This report concerns the TfoX N-terminal domain-containing protein from Bacteria and a designed minibinder against it.

Target sequence: MKRRKGCTEQKMFGGVCFMINGNMCVGPWKGSLIVRLAKEDHEKTQSLPHAKPMDITGRVMKGWARIEPAGISDDDDLKTWIDRAAKHARSLPAK

Starting binder sequence: SLANMSPDEIEDEAYELMMKLIILAKGLSSRMRLAAQDVILKAMAEVERNGGSKAAMERAIRRFRRALEEIKRAYAASGGSEEDNQ

Predicted starting complex, target first:
Amino acid sequence: MKRRKGCTEQKMFGGVCFMINGNMCVGPWKGSLIVRLAKEDHEKTQSLPHAKPMDITGRVMKGWARIEPAGISDDDDLKTWIDRAAKHARSLPAK
Amino acid sequence: SLANMSPDEIEDEAYELMMKLIILAKGLSSRMRLAAQDVILKAMAEVERNGGSKAAMERAIRRFRRALEEIKRAYAASGGSEEDNQ
Repeated sequence: MKRRKGCTEQKMFGGVCFMINGNMCVGPWKGSLIVRLAKEDHEKTQSLPHAKPMDITGRVMKGWARIEPAGISDDDDLKTWIDRAAKHARSLPAK
Repeated sequence: SLANMSPDEIEDEAYELMMKLIILAKGLSSRMRLAAQDVILKAMAEVERNGGSKAAMERAIRRFRRALEEIKRAYAASGGSEEDNQ
């Protein structure tokens, strides 16, 4: 995860999330992977296997998805999700 | 500053801070994880009561930022305390 240009690992509070240019990219959560993707792609992402919306307060958070364990158990599938999220994070203004 | 951000930029910042809270709280005590959850639920309930206004979102962002700083301080303190208690 950490070998991409501009990628930094943020270890805080015993947790881990991966940042690109100061913008959150991916983070593990309860066996799943939270990924940040373009809001324009939200519905397309939800059509992919094992991708679920992030819904913390009964509100759908467009752009954010939770990838269930079955969708990331294969290393190639995991890499694909990380690559998608990294592409989006690189497109955001640095901060 | 938050005042110069568009409504879309405010929403993006709020959601990013919220995701940081839930991901980075993994190593905290159960009490601290529940406290972070409570901050999120209360802040977003206020946003809903105010129709998702920019001002309400700005207040939510400030609450999330404070929660992250408090968690950072508590984690530093508890790390020292846990070693002493073993």

The structures and the binding outcomes below all came from a predictive computer model; none of them was measured.

## Round 1

Per the model, K20Q, L28F and K72L together probably left recognition of the target intact, so the starting design remained the running best. K20 sits in helix 1, L28 in the loop after it and K72 in helix 3. K20 had rested against target M19 and K72 against target F13, with L28 only grazing F13. Q20 made just light contact with target C17, M19 and M24, while F28 and L72 held no lasting contact. Nearby, binder I23 let go of M24, and L24 let go of M12 and F13. Only packing was lost and no charge pair was broken, which may be why the prediction hardly moved.

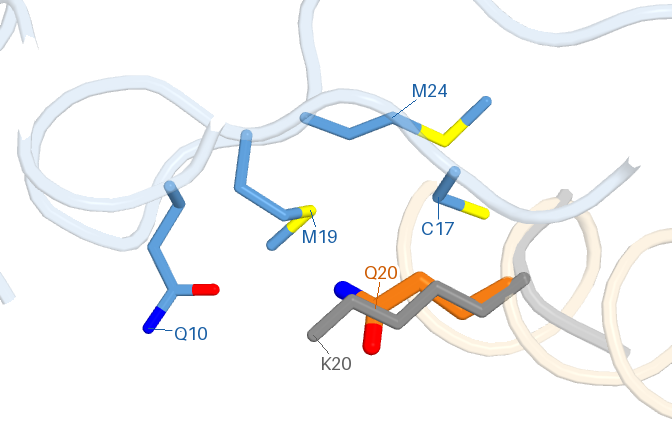
Close-up of K20Q, with the old side chain in gray, the new one in orange and target residues Q10, C17, M19 and M24 in blue. The close-ups each come from a single predicted structure, whose polar contacts are dashed; some don't hold up in repeat predictions, and the text doesn't count them.

## Round 2

My guess is that E16R with M19K weakened binding severely; the starting design was kept. Both positions are in helix 1. E16 had formed salt bridges with target R36 and K95, and its side chain had hydrogen-bonded to the backbone of target M24. Binder M19 had nestled among target M24, M54, I56, M61 and W64. The model could not place the variant reliably, so its new contacts cannot be read. Both mutations add positive charge, one facing two basic residues and the other facing a largely nonpolar patch, and either could plausibly account for the loss.

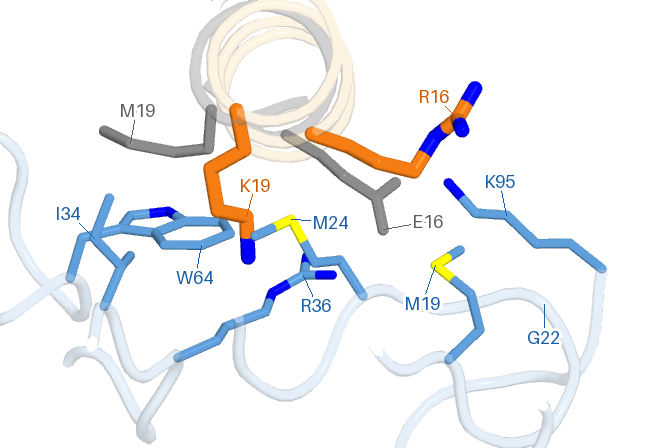
Close-up of E16R and M19K, laid onto the earlier design's pose, near target M24, R36, W64 and K95.

## Round 3

E16S, M18Q and I23V in combination likely disfavored complex formation, and strongly; the running best did not change. E16 held the same charged and backbone contacts as before. One turn or so along helix 1, M18 had covered target I56 and M61, and I23 had covered target M24 and I34. No trustworthy placement emerged for the triple variant. Serine carries no charge, so it could not have replaced the salt bridges of E16, but the round does not show which mutation did the damage.

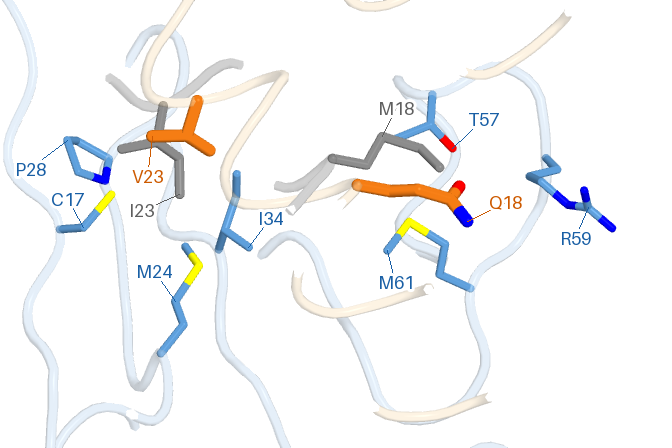
Close-up of M18Q and I23V near target C17, M24, I34, I56-side neighbors T57 and R59, and M61.

## Round 4

Per the model, D12Y plus M19V probably impaired recognition of the target, by a plain margin, and the starting design stayed in place. D12, in helix 1, had paired with target K39. Y12 instead lay against R36 and K39 and hydrogen-bonded to the backbone of K39. V19 still met target M24 and W64 and added I34, but lost M54, I56 and M61. Elsewhere, I40 gained I56, while I23 lost M24, L24 lost G15 and I71 lost F13. Valine is shorter than methionine, so it may have filled the nonpolar patch less well, although D12Y may have contributed.

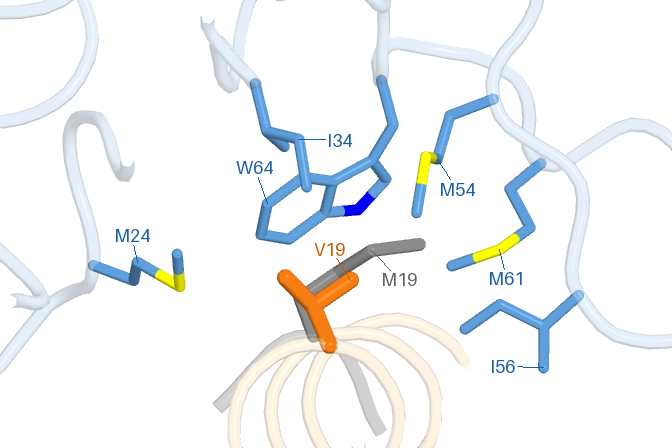
Close-up of M19V beside target M24, I34, M54, I56, M61 and W64.

## Round 5

My guess is that E11D and K20R together weakened binding by a wide margin; the running best was retained. E11, in helix 1, had formed a salt bridge with target K39, and K20 had rested on target M19. The variant had no dependable pose. Both mutations keep the charge of the original residue, so the known contacts do not explain why the predicted loss was so large.

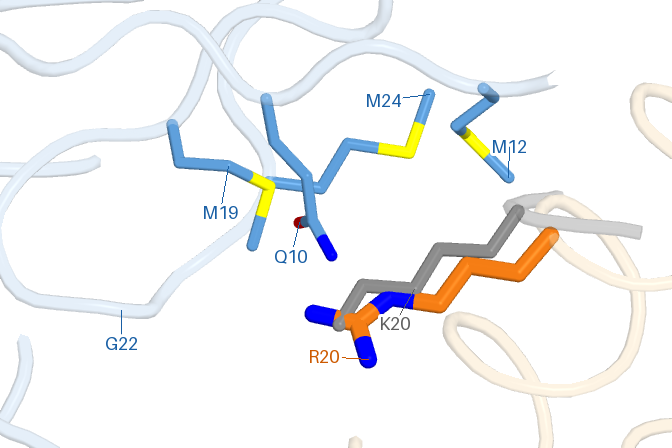
Close-up of K20R near target Q10, M12, M19, G22 and M24.

## Round 6

E16A with Y75R likely disfavored complex formation, a plain loss that left the starting design as the running best. A16 touched only target W64, giving up M24, R36 and K95. In helix 3, Y75 had covered target F13 and G14, and R75 held neither steadily. E11 picked up a salt bridge with target R59, while D12 exchanged K39 for R36 and gained a hydrogen bond to W64. I23 lost I34 and L24 lost M12. Alanine has no charged or polar side chain, so the loss of E16's contacts may have outweighed the new charge pairs.

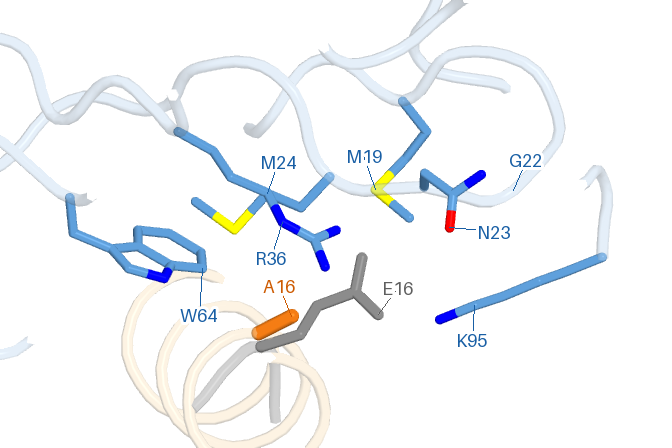
Close-up of E16A near target M24, R36, W64 and K95.

## Round 7

Per the model, E11W together with M19N probably impaired recognition of the target severely, and nothing was carried forward. E11 had supplied the salt bridge to target K39, and binder M19 the broad contact with M24, M54, I56, M61 and W64. Neither new side chain could be located with any certainty. Asparagine is smaller and more polar than methionine and so probably suits that patch poorly, but the loss of the charge at position 11 is an equally open explanation.

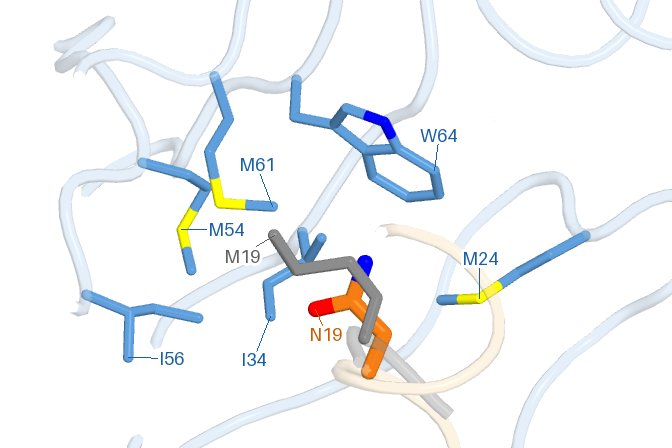
Close-up of M19N, laid onto the earlier design's pose, near target M24, I34, M54, I56, M61 and W64.

## Round 8

My guess is that I23S, I40W and K72V weakened binding heavily as a set; the starting design held its place. I23 had sat against target M24 and I34. In helix 2, I40 had only skimmed I56 and T57, and K72 had rested on F13. The model gave no settled pose. Serine at position 23 trades a greasy side chain for a small polar one beside nonpolar residues, a likely contributor, though the other two mutations cannot be excluded.

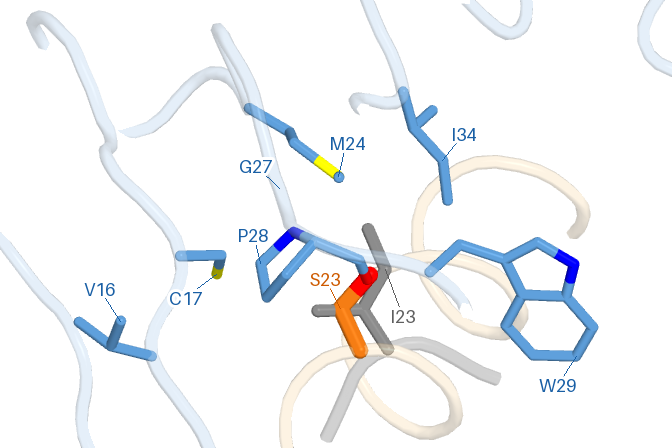
Close-up of I23S near target C17, M24, G27, W29 and I34.

## Round 9

I22E and L24I likely left complex formation unaffected, and the running best stayed as it was. I22, in helix 1, had rested on target I56. E22 kept that contact, came to lie against W29 as well and formed a hydrogen bond with it. I24 held on to target M12 but lost the F13 and G15 contacts of L24. The gain at position 22 may have offset the loss at position 24.

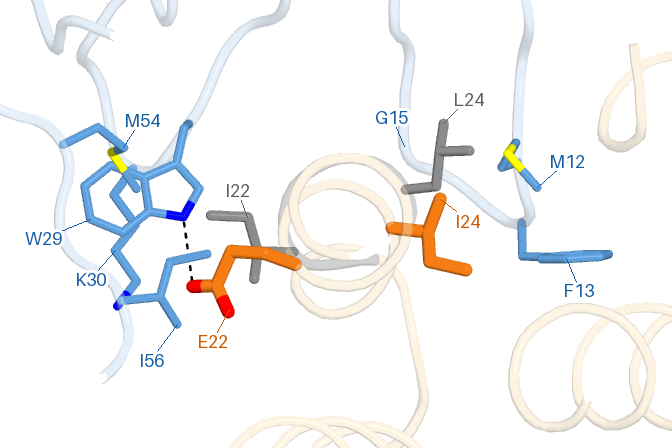
Close-up of I22E and L24I near target M12, F13, G15, W29 and I56.

## Round 10

Per the model, E11W paired with G27I probably impaired recognition of the target to a large degree, and the starting design was kept. E11 had bridged to target K39, while G27, at the end of helix 1, had only brushed target F13. The variant's position was too uncertain to interpret. Tryptophan cannot form a salt bridge with K39, which may have mattered, but G27I was not tested apart from it.

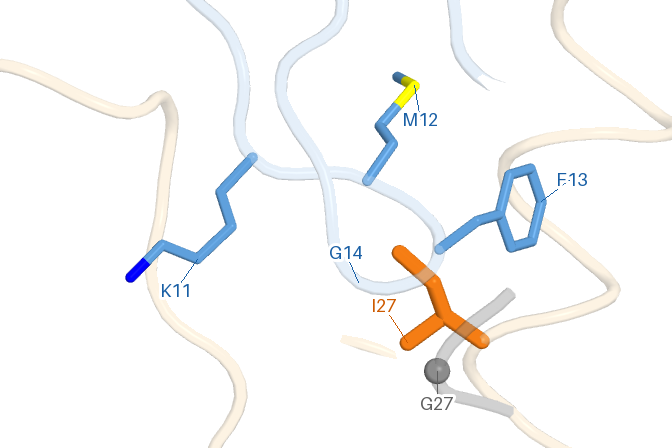
Close-up of G27I near target K11, M12, F13 and G14.

## Round 11

My guess is that Y15D, E16A and Y75R weakened binding, again by a plain margin, with no change to the running best. Y15, in helix 1, had lain against target M61 and W64. D15 kept M61 and formed a salt bridge with R59. A16 merely skimmed W64, and R75 kept F13 but not G14. The binder shifted on the target: I40 gained T57 and M44 gained R59, while M18 lost I56, binder M19 lost M24 and K20 lost target M19. E16A and Y75R had already brought a plain loss without Y15D, so the missing acid at position 16 may again have contributed.

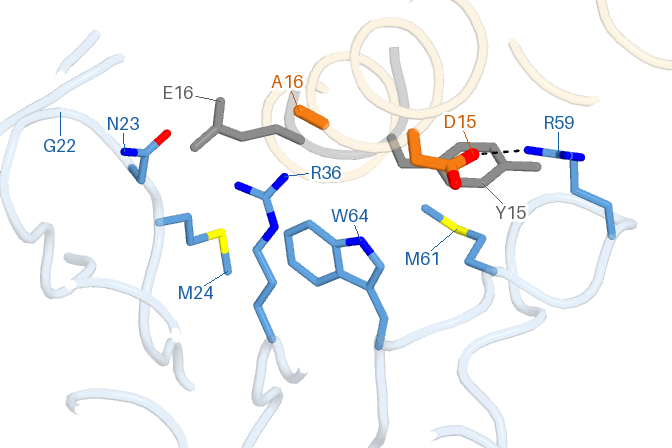
Close-up of Y15D and E16A near target M24, R36, R59, M61 and W64.

## Round 12

E16P and L24Y together likely disfavored complex formation, strongly so, and the starting design went forward unchanged. E16 had anchored target M24, R36 and K95, and L24 had covered M12, F13 and G15. No pose could be relied on. Proline tends to disrupt helices and has no charge to offer, so it is a plausible cause, with L24Y unresolved.

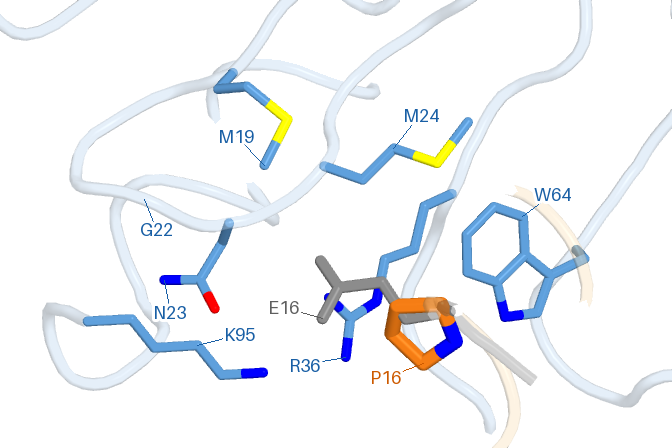
Close-up of E16P near target M24, R36, W64 and K95.

## Round 13

Per the model, I23V with K26Q probably enhanced recognition of the target by a large margin, and this variant became the running best. V23 moved from target M24 and I34 to C17 and G27. K26, late in helix 1, had held no steady contact. The side chain of Q26 hydrogen-bonded to the backbone of target P28 and K30 and lay against W29. In exchange, E11 lost its bridge to K39, and L24 and I71 both lost F13. The uncharged, polar glutamine probably suited this stretch of exposed backbone beside K30, although the two mutations were not separated.

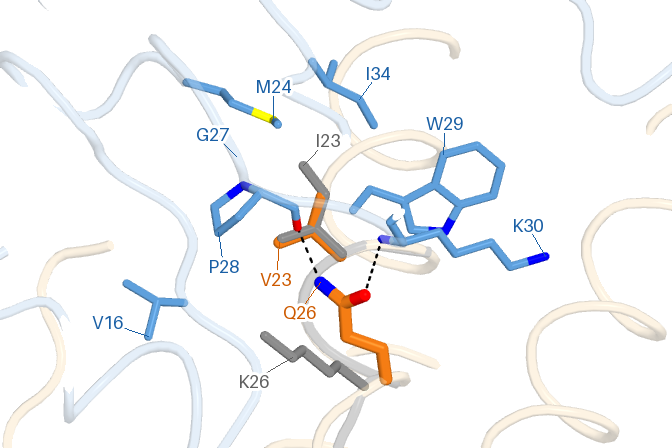
Close-up of I23V and K26Q near target G27, P28, W29, K30 and I34.

## Round 14

My guess is that E16Y and I22V, made on the new running best, weakened binding severely; neither was kept. Y16 lay against target M19, M24 and K95 and hydrogen-bonded to the backbone of G22, but the salt bridges to R36 and K95 were gone. I22 had been touching W29, I34 and I56, and V22 lost I34. The aromatic ring added contact without negative charge, which was probably a poor trade beside two basic residues.

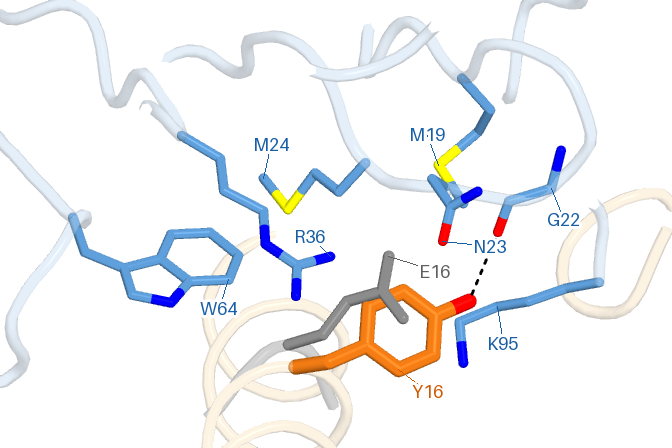
Close-up of E16Y near target M19, G22, M24, R36 and K95.

## Round 15

E16K, M44I and Q86R likely disfavored complex formation by a wide margin, so the round 13 design remained the running best. E16 had kept its contacts with target M24, R36 and K95. M44, in helix 2, had met T57 and R59, and Q86, at the end of the chain, had met nothing steadily. The variant could not be placed with assurance. Lysine at position 16 would set positive charge against R36 and K95, a likely source of trouble, though it was not tested alone.

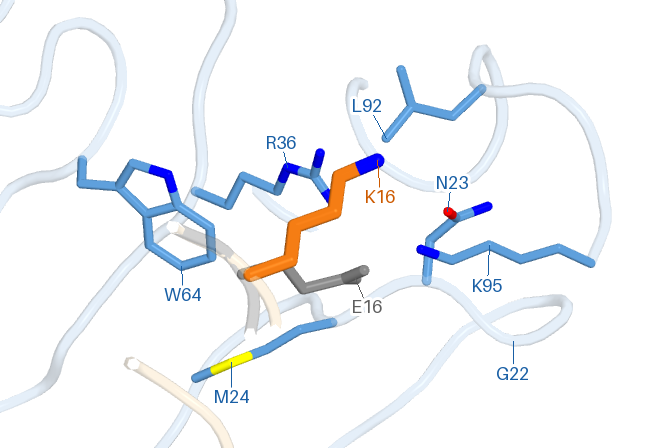
Close-up of E16K, laid onto the earlier design's pose, near target M24, R36, W64 and K95.

## Round 16

Per the model, V23I, Q26K and L41E probably impaired recognition of the target strongly, and the running best was unchanged. The first two reversed the mutations of round 13. I23 kept target C17 but lost G27. K26 stayed against W29 without the hydrogen bonds to the backbone of P28 and K30. E41, in helix 2, still touched T57 as L41 had. E11 regained K39 and I40 gained I56, while I22 lost I34 and M44 lost T57. The missing hydrogen bonds at position 26 may explain much of the drop, but L41E clouds the comparison.

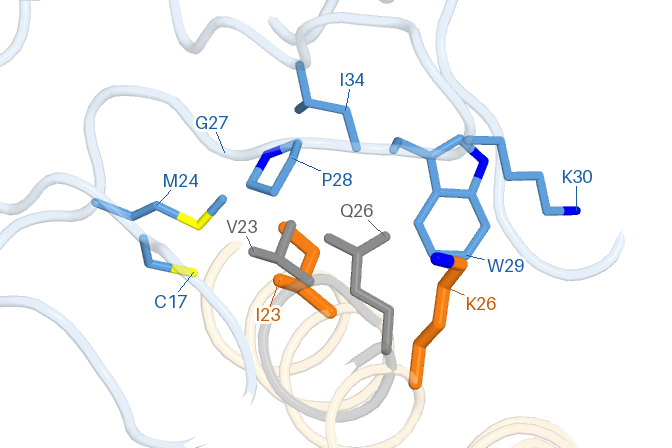
Close-up of V23I and Q26K near target C17, G27, P28, W29 and K30.

## Round 17

My guess is that E11K with M19L weakened binding markedly, and the round 13 design was kept. E11 had been paired with target R59; K11 put a like charge next to it. L19 kept every target contact of M19 and added T57. The pose shifted, with Y15 gaining T57, I71 gaining F13 and E83 reaching target K11, while I22 lost I34, V23 lost G27 and E48 lost its bridge to R59. Repulsion between K11 and R59 seems the likelier cause, since L19 stayed well packed.

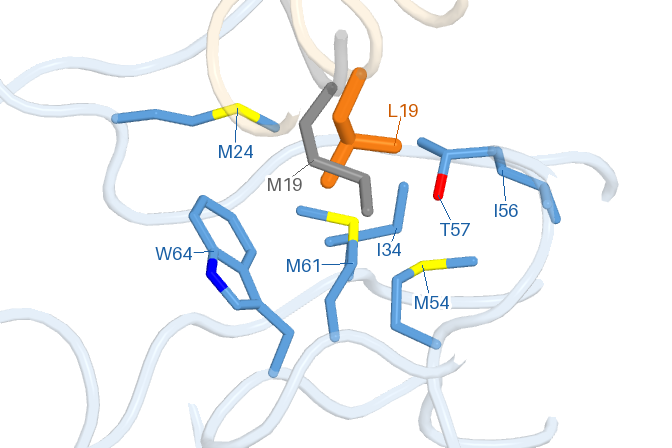
Close-up of M19L near target M24, I34, M54, I56, T57, M61 and W64.

## Round 18

D12Q, I22L and E83N together likely favored complex formation, a plain gain, and the variant became the running best. D12 had paired with target K39. The side chain of Q12 hydrogen-bonded to the backbone of K62 and also bonded to W64. L22 kept W29 and I56 but not I34, and position 83, in a loop, held no steady contact before or after. E11 gained K39, while binder M19 lost I56. With E11 now serving K39, an uncharged polar residue at position 12 may have been the better use of that site, though the three mutations were not separated.

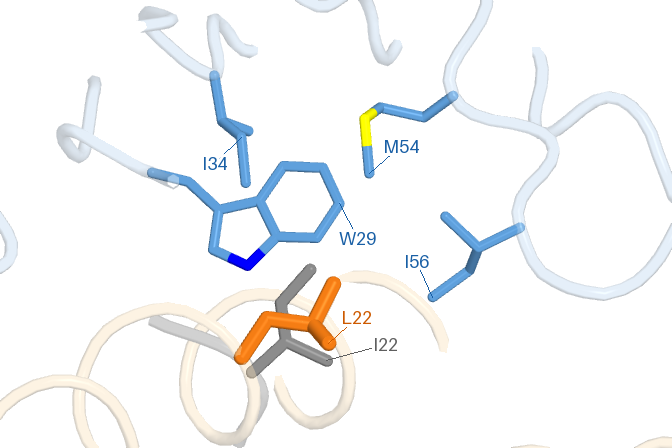
Close-up of I22L near target W29, I34, M54 and I56.

## Final design

The round 18 variant was the best overall, predicted to be far better than the start. It carries D12Q, I22L, I23V, K26Q and E83N.

Final binder sequence: SLANMSPDEIEQEAYELMMKLLVLAQGLSSRMRLAAQDVILKAMAEVERNGGSKAAMERAIRRFRRALEEIKRAYAASGGSENDNQ

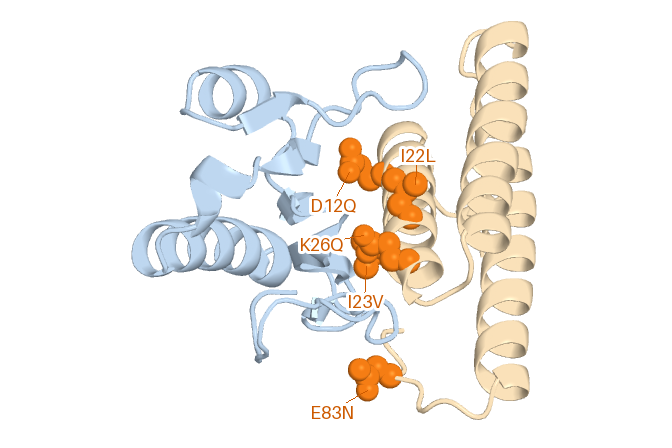
The whole final complex, with the target in pale blue, the binder in pale orange and the side chains that differ from the start as orange spheres.

## What this target wants from a binder

The predictions favor a first helix that carries most of the interface. Position 16 should be glutamate, which reaches target R36, K95 and the backbone of M24. Arginine, lysine, serine, alanine, tyrosine and proline all came with losses there, always alongside other mutations. Position 11 also favors glutamate, facing K39 and R59; aspartate, tryptophan and lysine each appeared only in strongly losing combinations.

Position 19 favors a long, nonpolar side chain for the patch around M24, M54, M61 and W64. Methionine was never bettered. Lysine, asparagine and valine are poor prospects, while leucine packed well but was tested only beside E11K.

At the far end of the helix, glutamine at position 26 is favored for the backbone of P28 and K30, with valine at 23 as its tested partner. Valine at 23 also appeared in a losing set with E16S, so it is no safeguard by itself. Position 22 accepted leucine, and glutamate was tolerated. Glutamine at position 12 looks promising for K62 and W64, with its share of the gain unproven.

Above all, the predictions advise against placing positive charge near R36, R59 and K95, or giving up the acids that meet them for extra packing.